Designing a minibinder against a type I restriction-modification specificity protein

The target is a type I restriction-modification DNA specificity domain-containing protein from Enterobacterales, and the sequence used may be a single domain of it.

Target sequence: MKISIPLPSLSEQKKIAYEEGIKENMRKLQDNLSAPVIDTGSEINVAGFSDKHLLTEENGWEPPAGELIDAWFTQFKRAFPEYNSDKKLGYLLGMVGSNTDRRIRTFRTGERPIPYGVWRRFLVITGRVNQEILEVKGFFVD

The site lies at the target's N terminus, where a loop from M1 to P8 leads into a helical stretch from L10 to R27. The binder is a helical miniprotein of 89 residues that begins without a reliably predicted position on the target.

Starting binder: SEAERLRALARELRAQAREVRDAGLRAIEALGSSPGGQVAKRRLRNVLIYLARRYHAAFEEAVRRGDPDEAIQTGLRVEVLLDLIEAAQ

This is the structural model for those sequences.
Amino acid sequence: MKISIPLPSLSEQKKIAYEEGIKENMRKLQDNLSAPVIDTGSEINVAGFSDKHLLTEENGWEPPAGELIDAWFTQFKRAFPEYNSDKKLGYLLGMVGSNTDRRIRTFRTGERPIPYGVWRRFLVITGRVNQEILEVKGFFVD
Amino acid sequence: SEAERLRALARELRAQAREVRDAGLRAIEALGSSPGGQVAKRRLRNVLIYLARRYHAAFEEAVRRGDPDEAIQTGLRVEVLLDLIEAAQ
């Protein structure tokens, strides 16, 4: 009787790595069900604004009004001191660069429309929509 | 006796497992500390974790069905894999 620990083929190793990543994502999604409910009161009447900013891009998405962005960003920054500046919030939303705080400010004033991806990430992080799952079209060989 | 046979088997397999562990540690060290080496270690670590789970399940099954030879073998494989997983951090 002989001990060895044979490794899977490189192809099988890639499949294993992908599967382990999926398991980790499933665990994180399960953990999200336990996220706290945060009720800090509303500074705006949401019913006065279009809800098309909640749609996905293929279903007729339109950017939210600056006043809505301002109110919801203020709410978030108040609830999470580690993100209590527009720059820190912008980095959380995937923005980069030295002008991040200025760009966030233009969204809050309505000067520029907020990009879909930036807004969607905010909606996901605040639990207002589910994260979109993209279809894997195939596993490309390098 | 069966007890003596199993002790002798365990002793032999532990020596083999130590050689596999030492070879694995050398292979992990050879990957180096460069960014490419660190990526390779991370990928290898995931594979080692997968294998450790499979051999742990095989160990539990061997114990359940009363197969001491397989239980010794799978248990030693898990021990080696845990050492290699730690080294590949």

Every structure and binding outcome here is a computed prediction, and none comes from an experiment. Each design makes replacements in the best binder so far, called the reference, and is compared with it. Position numbers always refer to the binder.

1. What happens with N to L at position 46 and A to L at position 88? Predicted affinity increases greatly, and this design becomes the reference. The binder now has a defined place on the target, with L46 of its second helix against target A17 and E20. Leucine suits the methyl group of an alanine and the carbon stem of a glutamate. Binder L88 makes no lasting contact, so L46 is the likelier cause, though the two are not tested separately.

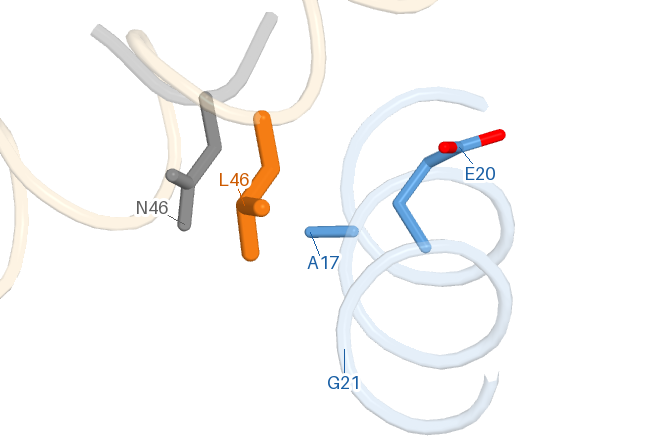
N to L at position 46, with the old side chain gray, the new one orange, and target A17, E20 and G21 blue. Each close-up shows one of several predicted models, with close polar atoms joined by dashes; the description keeps to bonds found in a majority of the models.

2. How does D to E at position 69 fare? The rank is essentially unchanged, and the reference stays. The aspartate, on the third helix, only grazes target M1, and the longer glutamate finds no steady partner. A replacement that keeps the charge at the edge of the interface seems to matter little.

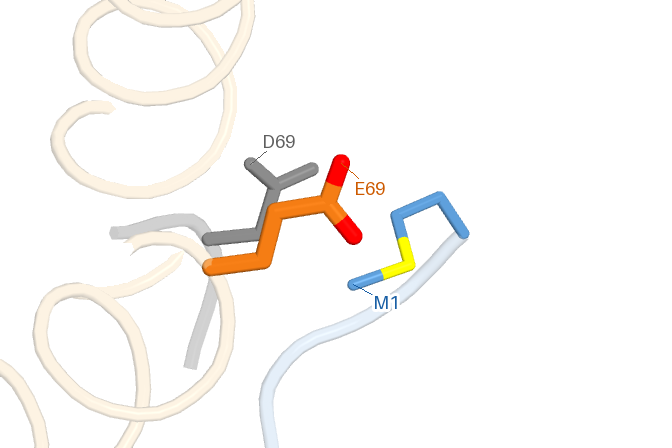
D to E at position 69, beside target M1.

3. What of L to M at position 9, L to S at 44, V to L at 47 and Y to W at 50? This design ranks far lower. Binder M9 still meets target M1, while S44 gives up a faint contact with target L7. Binder L47 retains target P8, Q13 and I16, and W50 retains target I16 and E20. Elsewhere, target I3 trades binder L13 and V20 for A17 and R77, and binder R43 leaves target K14. The larger side chains may shift the whole binder, but no single replacement can be blamed.

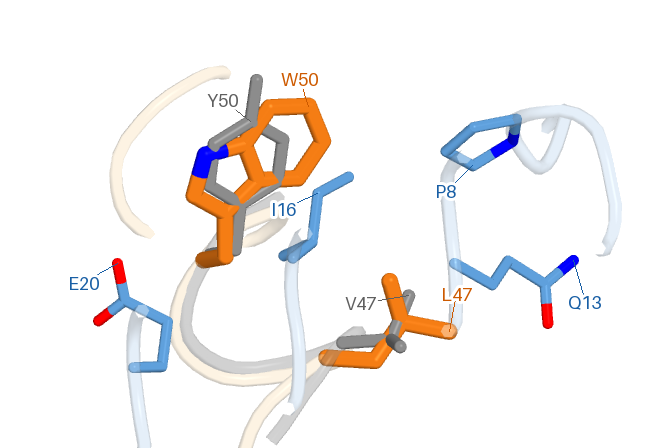
V to L at position 47 and Y to W at position 50, with target P8, Q13, I16 and E20.

4. Where does Q to S at position 73 leave the binder? Predicted affinity holds about level, and the replacement is not kept. Glutamine rests on target M1, whereas the shorter serine just brushes M1 and I3. Binder R77 gains a hydrogen bond to the backbone of target K2, which may offset the lost packing.

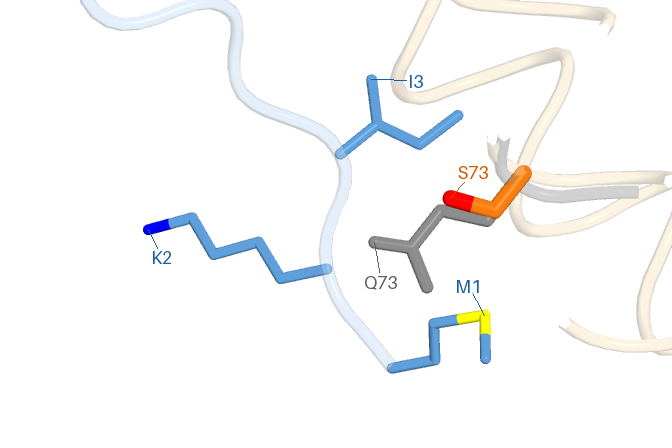
Q to S at position 73, near target M1, K2 and I3.

5. What follows from L to W at position 51? The calculation strongly disfavors it. The leucine lies lightly along target I5, P6, L7 and P8, and with tryptophan the binder can no longer be placed reliably. Light contact need not mean spare room, and the large ring probably crowds the loop.

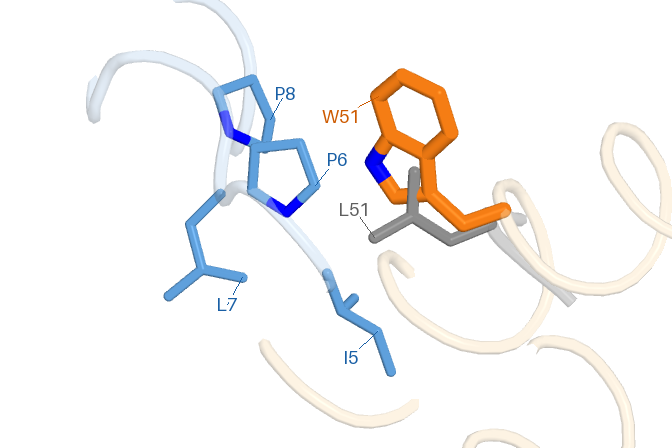
L to W at position 51, with target I5, P6, L7 and P8.

6. How about L to K at position 13? The design ranks about the same, so the reference stands. Leucine, on the first helix, covers target M1 and I3. Lysine still lies against I3, presumably using its long carbon chain, and hydrogen-bonds to the backbone of M1. Binder E19 gains a salt bridge to target K2 while binder Q73 loses target M1, and these changes appear to balance.

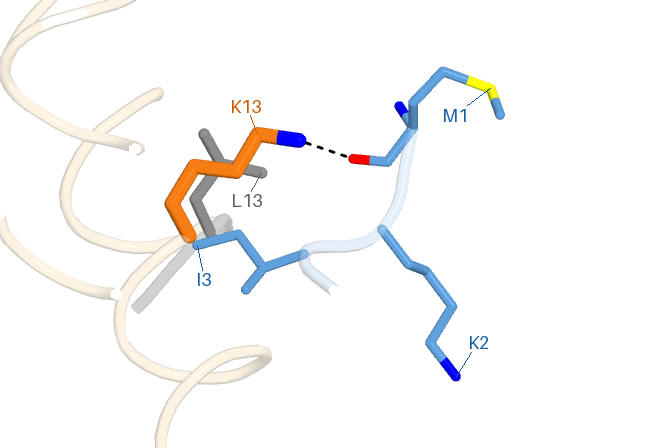
L to K at position 13, with target M1, K2 and I3.

7. What comes of R to L at position 43 with L to H at position 44? The binder is predicted to bind much more weakly. R43 stretches across target K14 and A17, but leucine scarcely reaches A17. Position 44 exchanges a slight touch on target L7 for one on Q13, and binder R77 comes off target I5. Losing arginine's reach is a plausible cause, although the histidine may contribute.

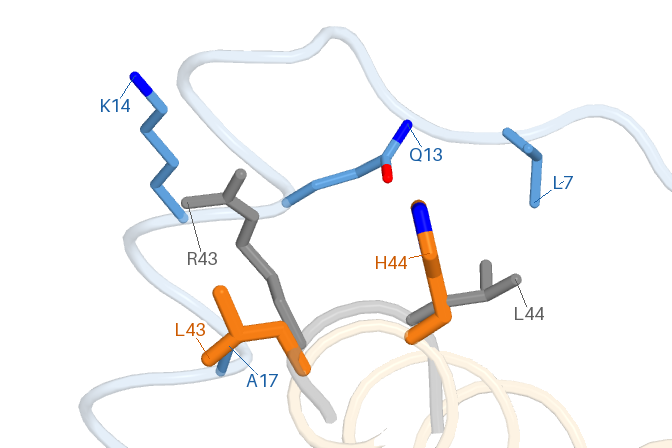
R to L at position 43 and L to H at position 44, with target L7, Q13, K14 and A17.

8. What is the effect of L to R at position 13 and V to G at position 80? Predicted affinity decreases sharply. In the reference, L13 contacts target M1 and I3, and V80 contacts target I5, but this design has no dependable docked arrangement. Since position 13 tolerates lysine, suspicion leans toward glycine, which removes a nonpolar side chain and tends to loosen helices. Arginine is not tested alone, however.

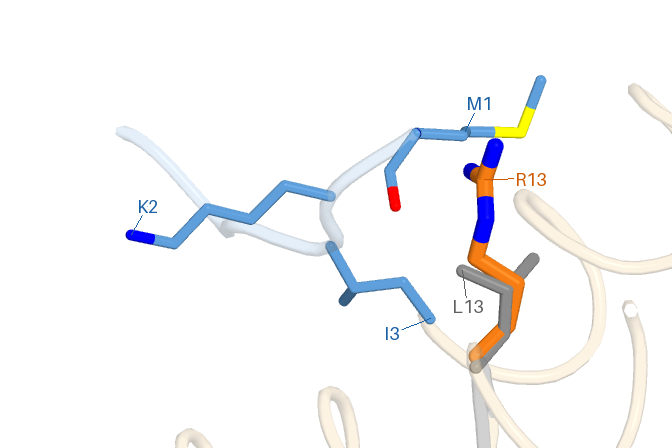
L to R at position 13, laid onto the reference's pose beside target M1, K2 and I3.

9. How do L to A at position 9, E to R at 12, Q to I at 16 and L to I at 76 combine? The design ranks lower. Binder A9 hardly reaches target M1, though R12 now lies against it, and I76 keeps target I3. Binder Q16 hydrogen-bonds to the backbone of target M1 and I3 and rests on K2, while isoleucine offers only packing against I3. Binder V20 and Q73 also lose contacts with the loop. The missing hydrogen bonds may explain part of the decline.

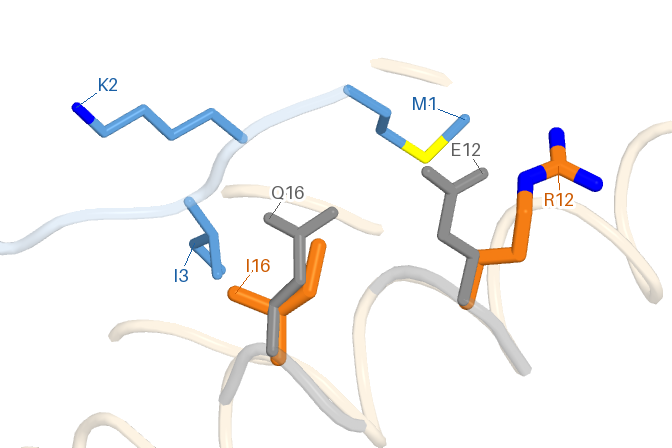
Q to I at position 16 and E to R at position 12, with target M1, K2 and I3.

10. What about L to M at position 46, L to N at 51, D to E at 69 and L to Q at 81? This set is heavily disfavored by the calculation, and no trustworthy complex emerges. In the reference, L46 meets target A17 and E20, L51 skims the loop, and L81 meets target I5. The replacement at 69 is neutral alone, which points toward the other three, two of which put polar amides beside nonpolar target residues.

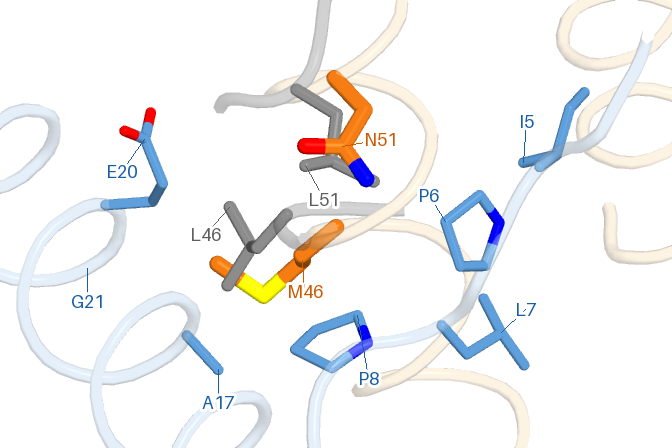
L to M at position 46 and L to N at position 51, with target I5 through P8, A17, E20 and G21.

11. What does R to A at position 53 do? Predicted binding is little changed, and the reference keeps its arginine. Alanine loses a salt bridge to target E20 but also removes a positive charge near target K23, so attraction and repulsion may roughly cancel. Binder Q16 also slips off target K2.

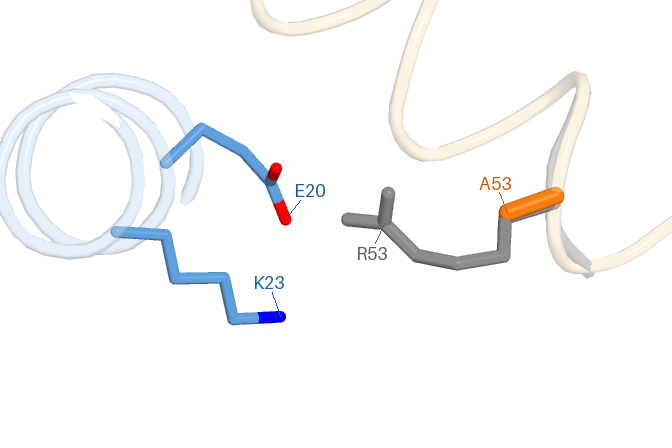
R to A at position 53, with target E20 and K23.

12. How does the binder respond to L to Q at position 13, L to A at 46, L to I at 48 and Y to N at 55? It ranks much lower. Binder Q13 only brushes target M1 and I3, and A46 still meets target A17 and E20 but has less surface to offer. I48 and N55 lose their predecessors' light contacts with the loop. Binder V20 and Q73 leave target I3 and M1 respectively, while R77 gains I3. Thinner packing in several places is the likely reason.

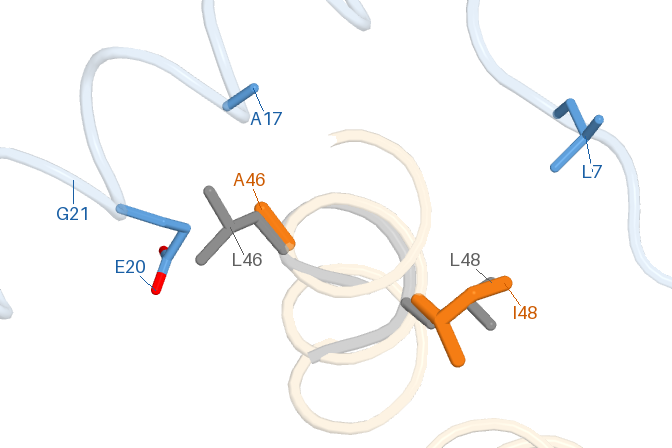
L to A at position 46 and L to I at position 48, with target L7, A17, E20 and G21.

13. What results from L to I at position 13 and R to Y at position 77? Far weaker binding is predicted, and the binder's placement becomes uncertain. In the reference, R77 hydrogen-bonds to the backbone of target S4 and leans on I5, a geometry that a rigid ring may not reproduce. Isoleucine, branched close to the backbone, may also fit target M1 and I3 less well than leucine does.

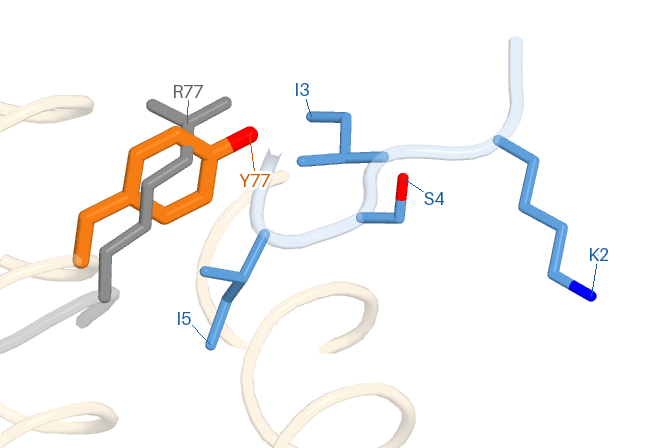
R to Y at position 77, with target K2, I3, S4 and I5.

14. What if the replacements are L to D at position 46, D to Y at 69, Q to S at 73 and R to D at 77? Predicted affinity decreases steeply, with no credible bound model. Serine at 73 is tolerated alone, and D69 only grazes target M1. The likelier culprits are the aspartates: one replaces a leucine beside negatively charged target E20, and the other may be too short to reach target S4 and I5.

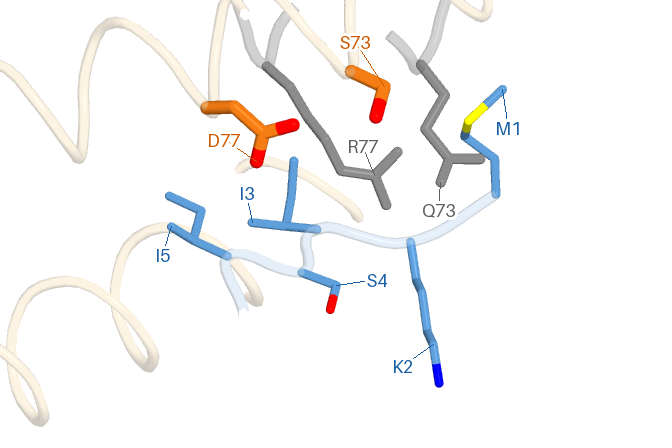
R to D at position 77 and Q to S at position 73, with target M1 through I5.

15. How does L to A at position 48 turn out? The calculation favors it, and it becomes the reference. Leucine makes only a glancing contact with target L7, and alanine has no steady contact at all. Nearby, however, binder R43 gains packing against target L10 and Q13 and a hydrogen bond to Q13. The smaller side chain may let the second helix settle more closely against the target's helix.

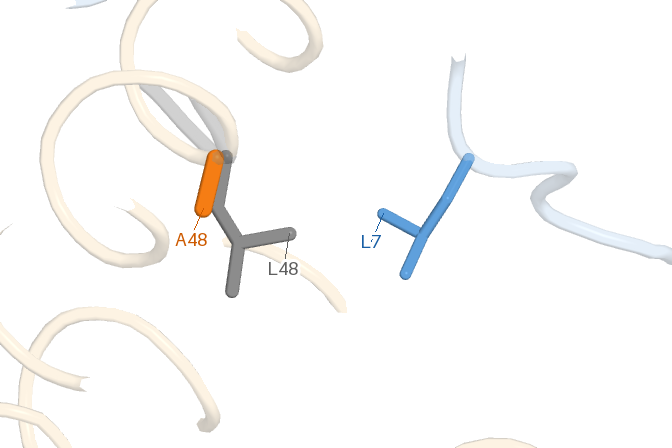
L to A at position 48, beside target L7.

16. What happens with I to V at position 49, R to K at 53, Q to K at 73 and R to E at 77? The design is predicted to bind more tightly, and all four pass into the reference. V49 still grazes target E20, and K53 keeps the salt bridge to E20, still near the positive target K23 and R27. K73 stays on target M1, while E77 retains target I5 and a hydrogen bond to the S4 backbone, and adds I3. Elsewhere, binder A17 reaches target I3, L46 reaches target E24, and Y55 hydrogen-bonds to the backbone of target S4. These gains seem to outweigh binder Q16 losing its bond to target M1 and V20 losing target I5, but the credit cannot be divided among the replacements.

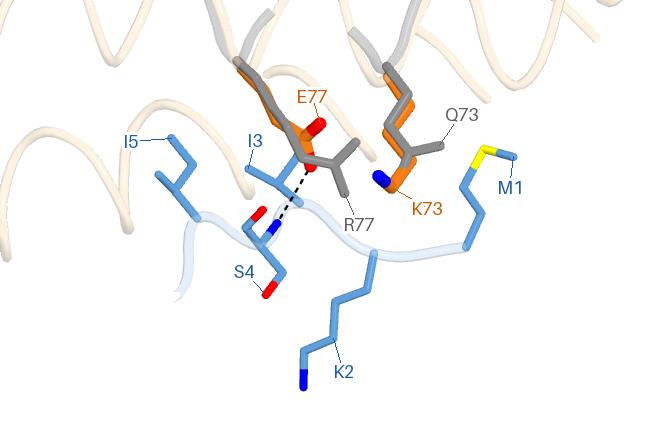
R to E at position 77 and Q to K at position 73, with target M1 through I5.

17. What of Y to L at position 50? The design ranks far lower. Tyrosine spans target I16 and E20, whereas leucine reaches only E20. Binder R43 also loses target L10 and its hydrogen bond to Q13, and binder R45 loses a salt bridge to target E24. The ring appears to help seat this whole stretch of helix.

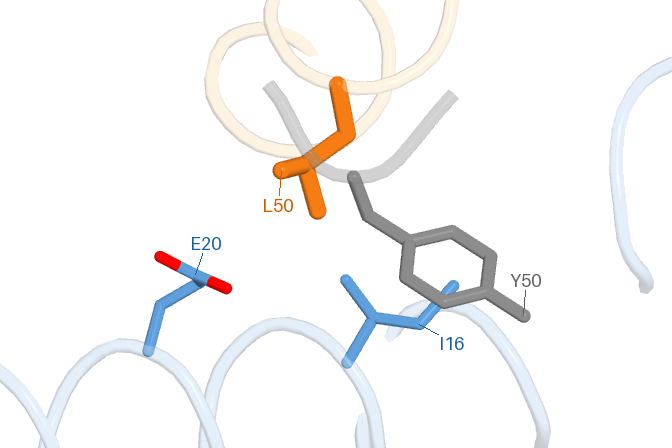
Y to L at position 50, with target I16 and E20.

18. How do A to F at position 17, V to Y at 20, L to G at 44 and L to N at 46 fare? The calculation strongly disfavors them and cannot place the binder with confidence. In the reference, the binder's small A17 and V20 fit against target I3, where two rings may be too bulky. Glycine removes the side chain that meets target L7, and asparagine undoes the leucine lying across target A17, E20, G21 and E24. Any of these could contribute.

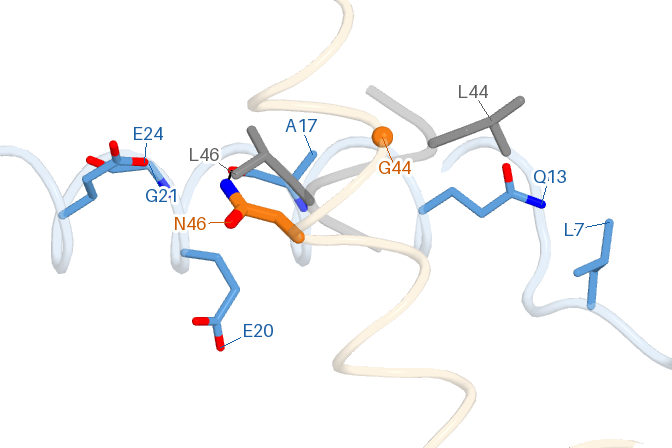
L to N at position 46 and L to G at position 44, with target L7, Q13, A17, E20, G21 and E24.

The best binder overall is design 16, which ranks far higher than the start and has a confidently predicted interface. It carries L46 and L88 from design 1, A48 from design 15, and its own V49, K53, K73 and E77.

Final binder: SEAERLRALARELRAQAREVRDAGLRAIEALGSSPGGQVAKRRLRLVAVYLAKRYHAAFEEAVRRGDPDEAIKTGLEVEVLLDLIEALQ

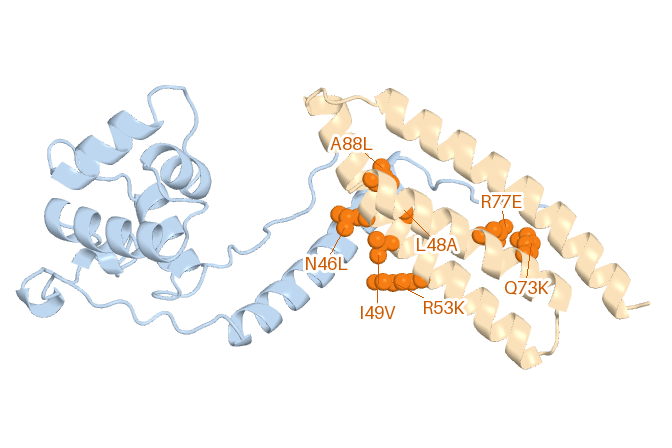
The final complex, with the target pale blue, the binder pale orange and the side chains that differ from the start as orange spheres.

What, then, does this target want? Along its helix, the predictions favor a binder with leucine at 46 over target A17 and E20, and tyrosine at 50 across target I16 and E20. Beside them, valine at 47 meets target P8, Q13 and I16, and a long arginine at 43 hydrogen-bonds to target Q13. A small residue at 48 is favored, apparently for indirect reasons. Binder R45 and K53 pair with target E24 and E20, although the salt bridge from 53 looks dispensable.

Along the target's loop, the predictions favor nonpolar packing combined with hydrogen bonds to the backbone. Binder L9, L13, A17, V20, L76, V80 and L81 surround target M1, I3 and I5, while Q16, Y55 and E77 supply the hydrogen bonds. Position 77 appears to suit a long, flexible side chain of either charge, position 13 accepts lysine, and positions 69 and 73 allow some variation.

The clearest things to avoid, by the calculation, are tryptophan at 51 and leucine at 50, each tested alone. Combined replacements also argue, less firmly, against small or polar residues at 46, a shorter side chain at 43, the loss of glutamine at 16, added rings around target I3, and glycine or polar residues in place of the nonpolar side chains at 80 and 81.